An arginine projects from a helix of the target, in a row of positively charged side chains that runs beside a nonpolar patch and a loop. The target is mitochondrial oligoribonuclease from Myxobolidae, and the binder is a 69-residue minibinder that faces this site with two helices.

Target sequence: MGCESRMIWVDIEMTGLDIKRDRILEVAALITDKNLSIIAEVSQDLIVHQPREVLDGVDDWCKETHGKNGLTEESLKSEITIEQADKMLVEFLRNHTPYKKCPLAGNSVYSDKKFMEIFMPLSFDHMFHRVIDVSSISEVLIRWNPEIRFYDISKPRHRALDDIKRSVRQLRFYKKMVFDKLAQVN

Starting binder: MSEKERKLEELREEFLKNLPGFIAVFKEELAQIPPGDEEETERTIEKYKSMGKSFFEFYQEEFELILNQ

Every structure here is computed, and each outcome is inferred from the modelled interface rather than measured. Each step mutates the parent, meaning the best design so far.

The first step, Phe58 to Val, likely gives a far poorer binder than the parent. On binder helix 2, Phe58 rests against the target's Arg169, Arg172, Phe173 and Lys176. Valine probably cannot fill the space between these long side chains, and the variant has no reliable placement on the target.

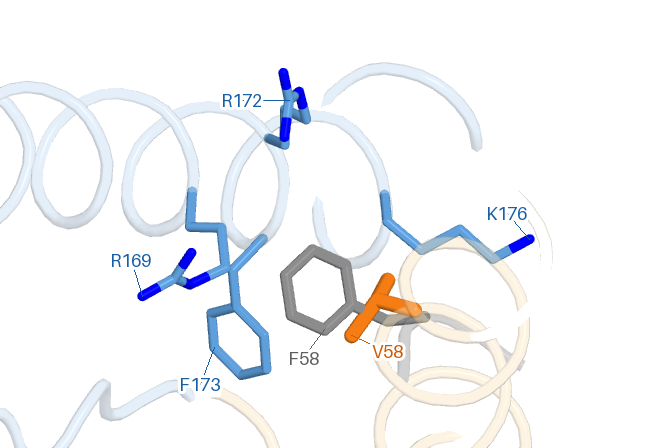
Phe58 to Val, laid onto the parent's pose near Arg169, Arg172, Phe173 and Lys176, with the old side chain gray, the new one orange and target residues blue. Dashes in these pictures mark polar contacts in a single prediction; the text follows the consensus of the predictions, so the two can differ.

Predicted binding after Glu62 to Arg is much worse than the parent's. One turn along from Phe58, the glutamate lies against the target's Arg169 and forms a salt bridge with Arg172. Reversing its charge presumably turns attraction into repulsion, and no dependable complex emerges.

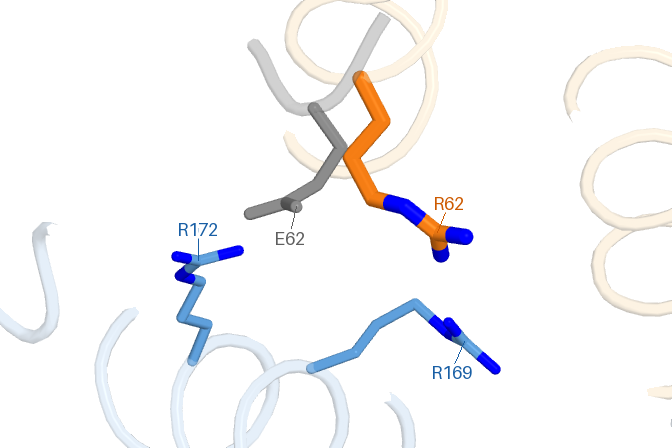
Glu62 to Arg, with target Arg169 and Arg172.

The variant combining Glu10 to Ser, Glu14 to Met and Phe55 to Tyr is expected to lose affinity. In the parent, Glu10 has no stable contact, Glu14 touches target Phe150 and pairs with Arg169, and Phe55 meets Phe173. Losing the charge pair may matter, but the variant's pose is uncertain and no mutation can be singled out.

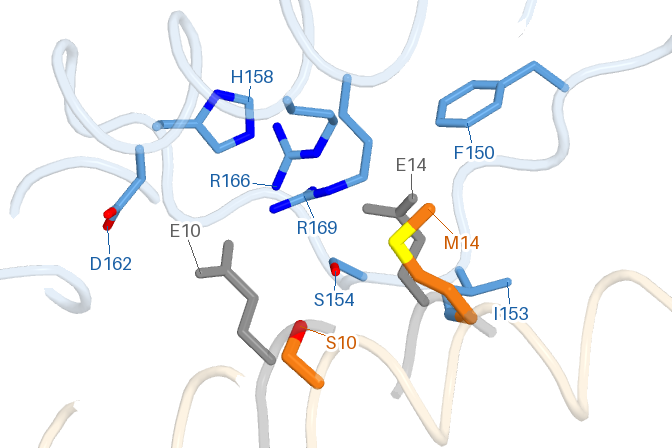
Glu14 to Met and Glu10 to Ser, near target Phe150, Arg166 and Arg169.

Following Glu14 to Arg, on helix 1, the binder is predicted to bind less tightly. The arginine finds a salt bridge with the target's Asp152, but puts positive charge beside Arg169, which also loses contact with binder Leu11. The new pairing apparently does not repay the old one.

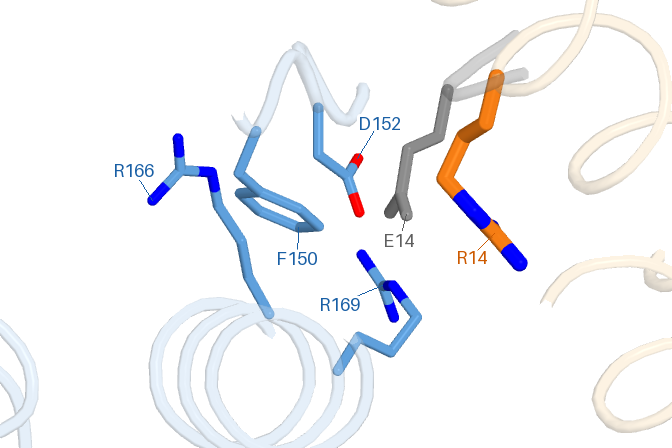
Glu14 to Arg, with target Phe150, Asp152 and Arg169.

Glu9 to Leu likely makes a better binder and is carried forward. Neither side chain at this helix 1 position steadily touches the target, and the only new contact brings binder Glu3 near the like-charged Asp162. Leucine may stabilize the helix, but the contacts do not explain the gain.

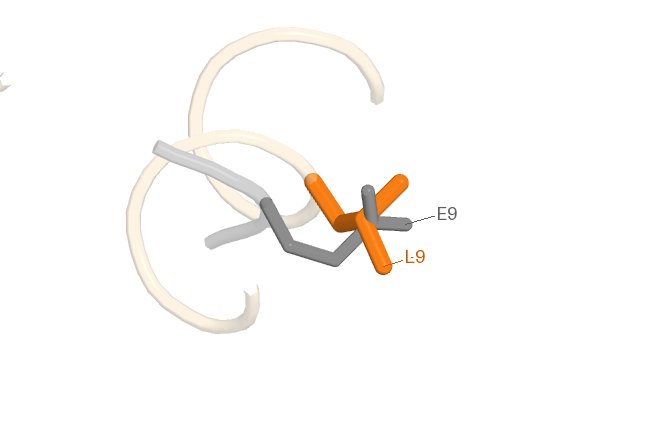
Glu9 to Leu, with no target residue close enough to draw.

With Lys7 to Glu, Ser54 to Thr and Phe56 to Leu, modelled binding is better than the parent's, and all three are kept. Glu7 turns a repulsion from target Lys165 into a salt bridge. Thr54 retains serine's contact with Lys176 and hydrogen bond to Lys181, and adds packing against Met177 and Lys181. Position 56 stays off the interface, while binder Ser50 loses its hydrogen bond to Lys181. The credit cannot be divided.

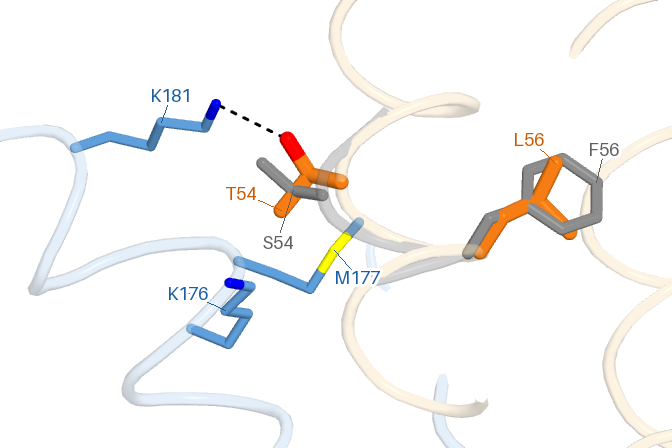
Ser54 to Thr and Phe56 to Leu, with target Lys176, Met177 and Lys181.

The Val25 to Gln variant is predicted to lose affinity. From helix 1, valine nestles against Glu147 and Arg149 in the target's loop, whereas glutamine lies against Pro146 and Glu147. A compact nonpolar group seems to fit here better than a longer, polar one.

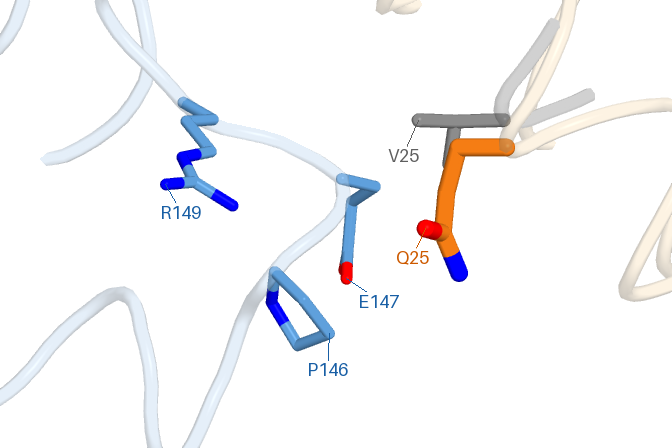
Val25 to Gln, with target Pro146, Glu147 and Arg149.

Following Met51 to Tyr, Thr54 to Glu and Phe58 to Met, the binder is expected to bind far less tightly. The parent's Met51 touches target Glu147 and Met177, and all three residues line one face of helix 2. With no trustworthy pose, disruption of that shared surface is only a plausible explanation.

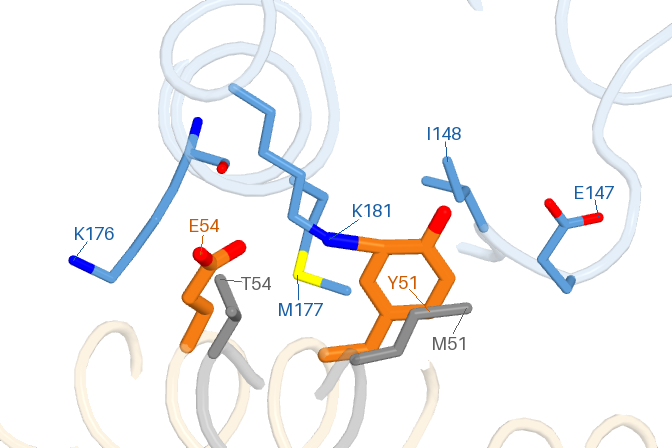
Met51 to Tyr and Thr54 to Glu, near target Glu147, Met177 and Lys181.

Glu57 to Tyr, Phe58 to Tyr and Leu65 to Ala together likely give a much poorer binder. They remove a salt bridge to target Lys176, add a hydroxyl to the closely packed ring, and shorten a residue that grazes Arg172. The complex is too uncertain to show which matters.

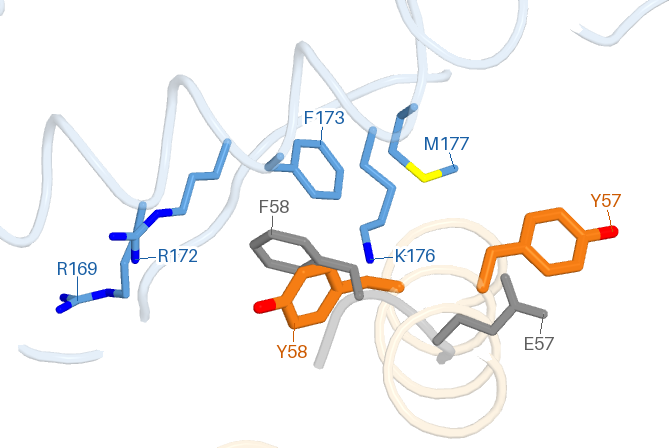
Phe58 to Tyr and Glu57 to Tyr, near target Arg169, Phe173 and Lys176.

Computed binding after Ser50 to Asp is better than the parent's, so this becomes the new parent. The helix 2 serine only brushes target Lys181, while aspartate forms a salt bridge with it, a likely source of the gain. Helix 1 also adjusts: Glu14 trades contact with the target's Phe150 for a hydrogen bond to Tyr151, and Lys17 pairs with Asp152.

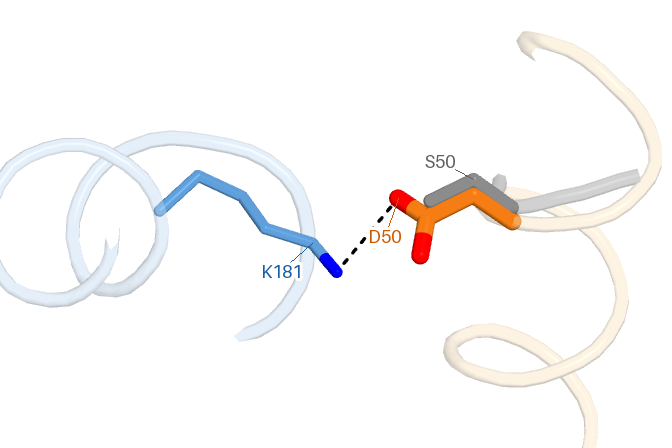
Ser50 to Asp, with target Lys181.

The variant with Phe22 to Gln, Tyr48 to Leu and Phe58 to Leu is predicted to lose much of its affinity. Three aromatic rings go at once, including those against target Phe150 (from Phe22) and Glu147 (from Tyr48). Lost packing is a reasonable guess, though the variant cannot be placed with confidence.

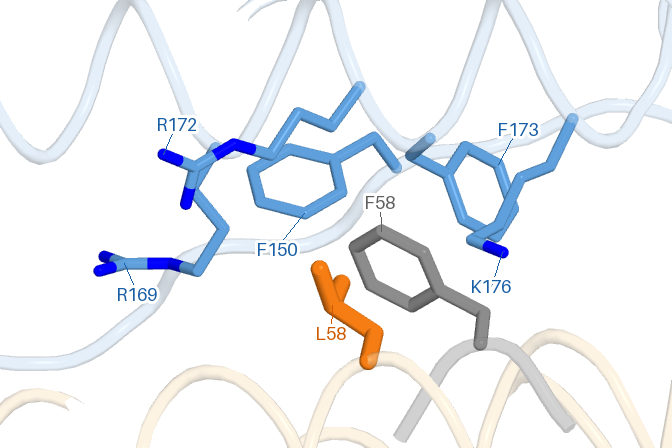
Phe58 to Leu, near target Arg169, Arg172, Phe173 and Lys176.

Following Glu57 to Asp, the binder is expected to bind about as tightly as the parent, which stays in place. The shorter acid hardly reaches target Lys176, and the salt bridge goes. It may be dispensable because binder Glu61 can pair with the same lysine.

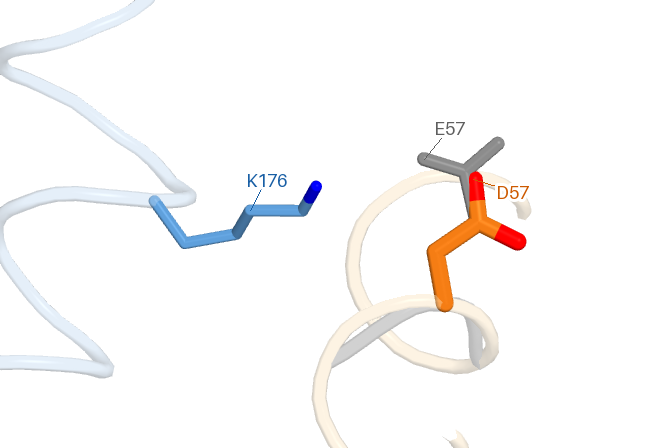
Glu57 to Asp, with target Lys176.

Gly21 to Tyr, on helix 1, likely gives a poorer binder. Glycine just skims target Phe150, whereas tyrosine lies against Arg149 and hydrogen-bonds to it. However, the Glu14–Tyr151 and Lys17–Asp152 links between binder and target disappear, so the added bulk may disturb how the helix meets the loop.

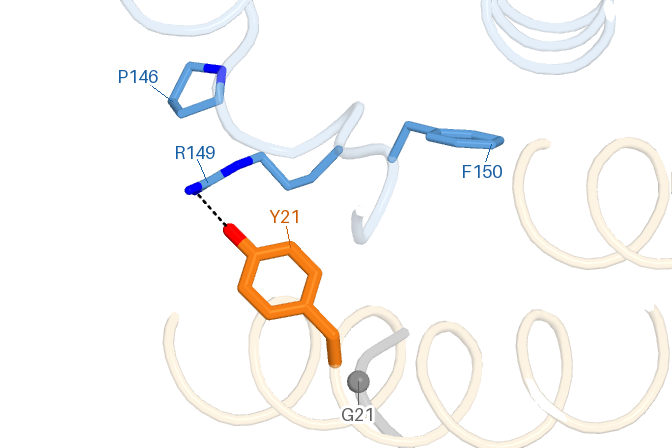
Gly21 to Tyr, with target Pro146, Arg149 and Phe150.

Predicted binding after Tyr48 to His is far worse than the parent's. The helix 2 tyrosine leans on target Glu147, which the smaller, more polar histidine scarcely touches. The same two links from Glu14 and Lys17 vanish, suggesting that the large ring helps seat the whole binder.

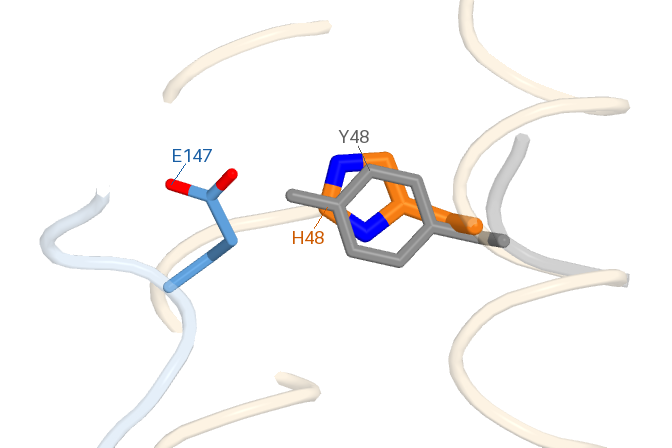
Tyr48 to His, with target Glu147.

The variant carrying Leu11 to Thr, Phe22 to Glu and Thr54 to Lys is expected to lose a great deal of affinity. Position 11 nearly lets go of target Arg169, position 22 leaves Phe150, and Lys54 keeps Lys176 but loses Met177 and Lys181. The binder shifts, breaking salt bridges from its Glu7 to Lys165 and its Glu10 to Arg166. Any of the three could be responsible.

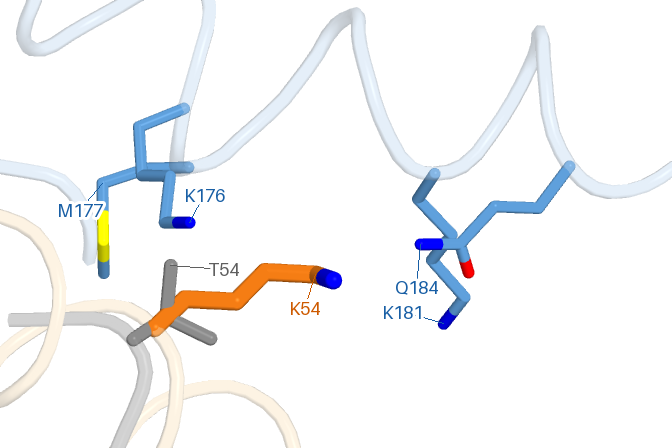
Thr54 to Lys, near target Lys176, Met177 and Lys181.

Following Glu62 to Asp, the binder is predicted to bind far less tightly. Aspartate keeps the salt bridge to target Arg172 but no longer lies against Arg169, and the bridges from binder Glu7 and Glu10 are lost. Taken with the earlier arginine variant, this suggests that position 62 needs length as well as negative charge.

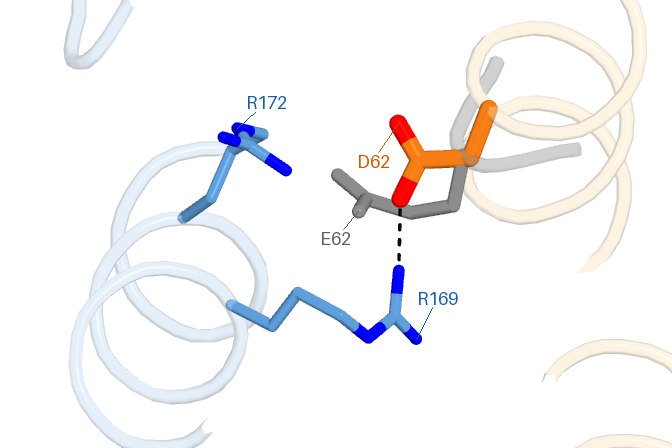
Glu62 to Asp, with target Arg169 and Arg172.

Glu3 to Asp is likely on par with the parent and is not kept. At the start of helix 1, the shorter side chain withdraws from the like-charged target Asp162. That peripheral repulsion seems to cost little.

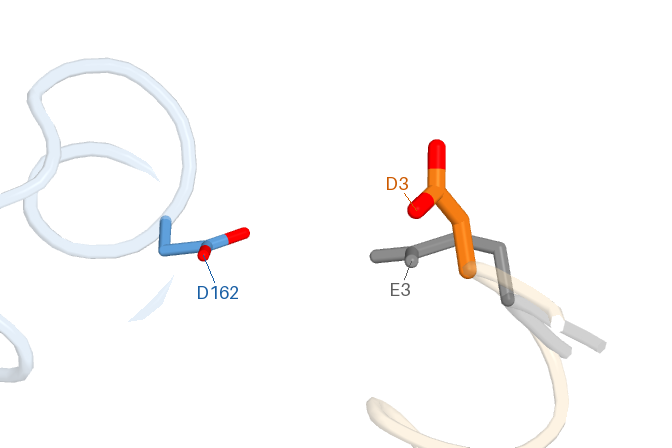
Glu3 to Asp, with target Asp162.

After Glu10 to Gln, Glu14 to Gln and Thr54 to Glu, modelled binding is much worse than the parent's. The neutral amides give up salt bridges to target Arg166 and Arg169, and Gln14 loses the hydrogen bond to Tyr151. Glu54 pairs with Lys176 but abandons Lys181. Neutralizing helix 1 probably hurts, although these effects cannot be separated.

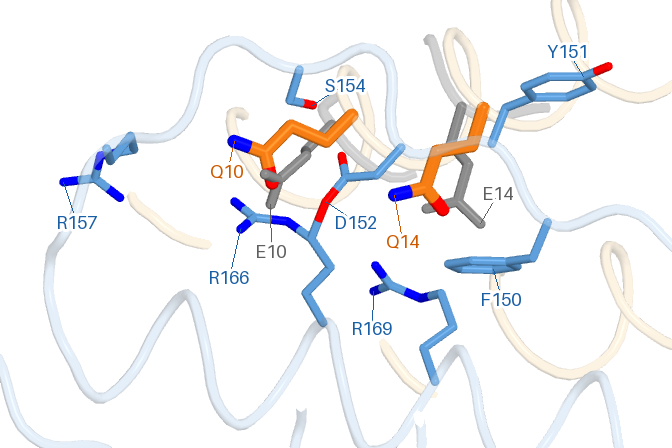
Glu14 to Gln and Glu10 to Gln, near target Tyr151, Arg166 and Arg169.

The best design carries Lys7 to Glu, Glu9 to Leu, Ser50 to Asp, Ser54 to Thr and Phe56 to Leu. Its interface is modelled with confidence, and it is predicted to bind far better than the starting binder.

Final binder: MSEKERELLELREEFLKNLPGFIAVFKEELAQIPPGDEEETERTIEKYKDMGKTFLEFYQEEFELILNQ

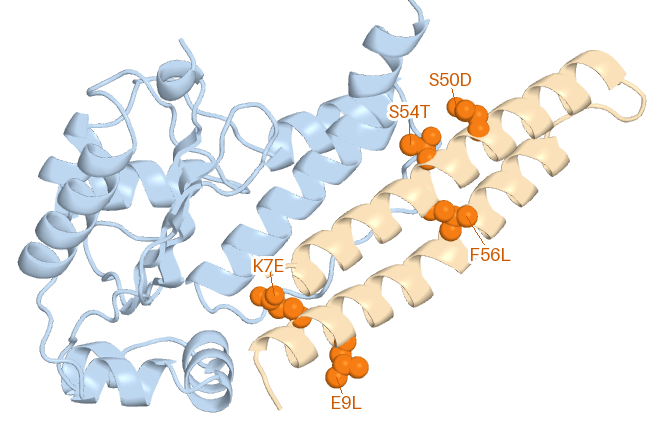
The final complex, with the target pale blue, the binder pale orange and side chains that differ from the start as orange spheres.

For this target, the predictions favor close packing surrounded by acids. Single mutations support the binder's Phe58 against Arg169, Arg172, Phe173 and Lys176, a large ring at 48 against Glu147, a compact nonpolar residue at 25, and little bulk at 21. Leu11, Phe22, Met51, Thr54 and Phe55 complete the packing, though they change only in combinations.

Among the acids, the strongest cases are a full-length glutamate at binder position 62 for target Arg169 and Arg172, glutamate at 14 for Arg169, and aspartate at 50 for Lys181. Glutamates at 7 and 10, facing Lys165 and Arg166, have less direct support, while 3 and 57 tolerate a shorter acid. The predictions argue against positive charge facing Arg169, against shrinking the rings at 48 and 58, and against gaining one contact at the expense of its neighbors.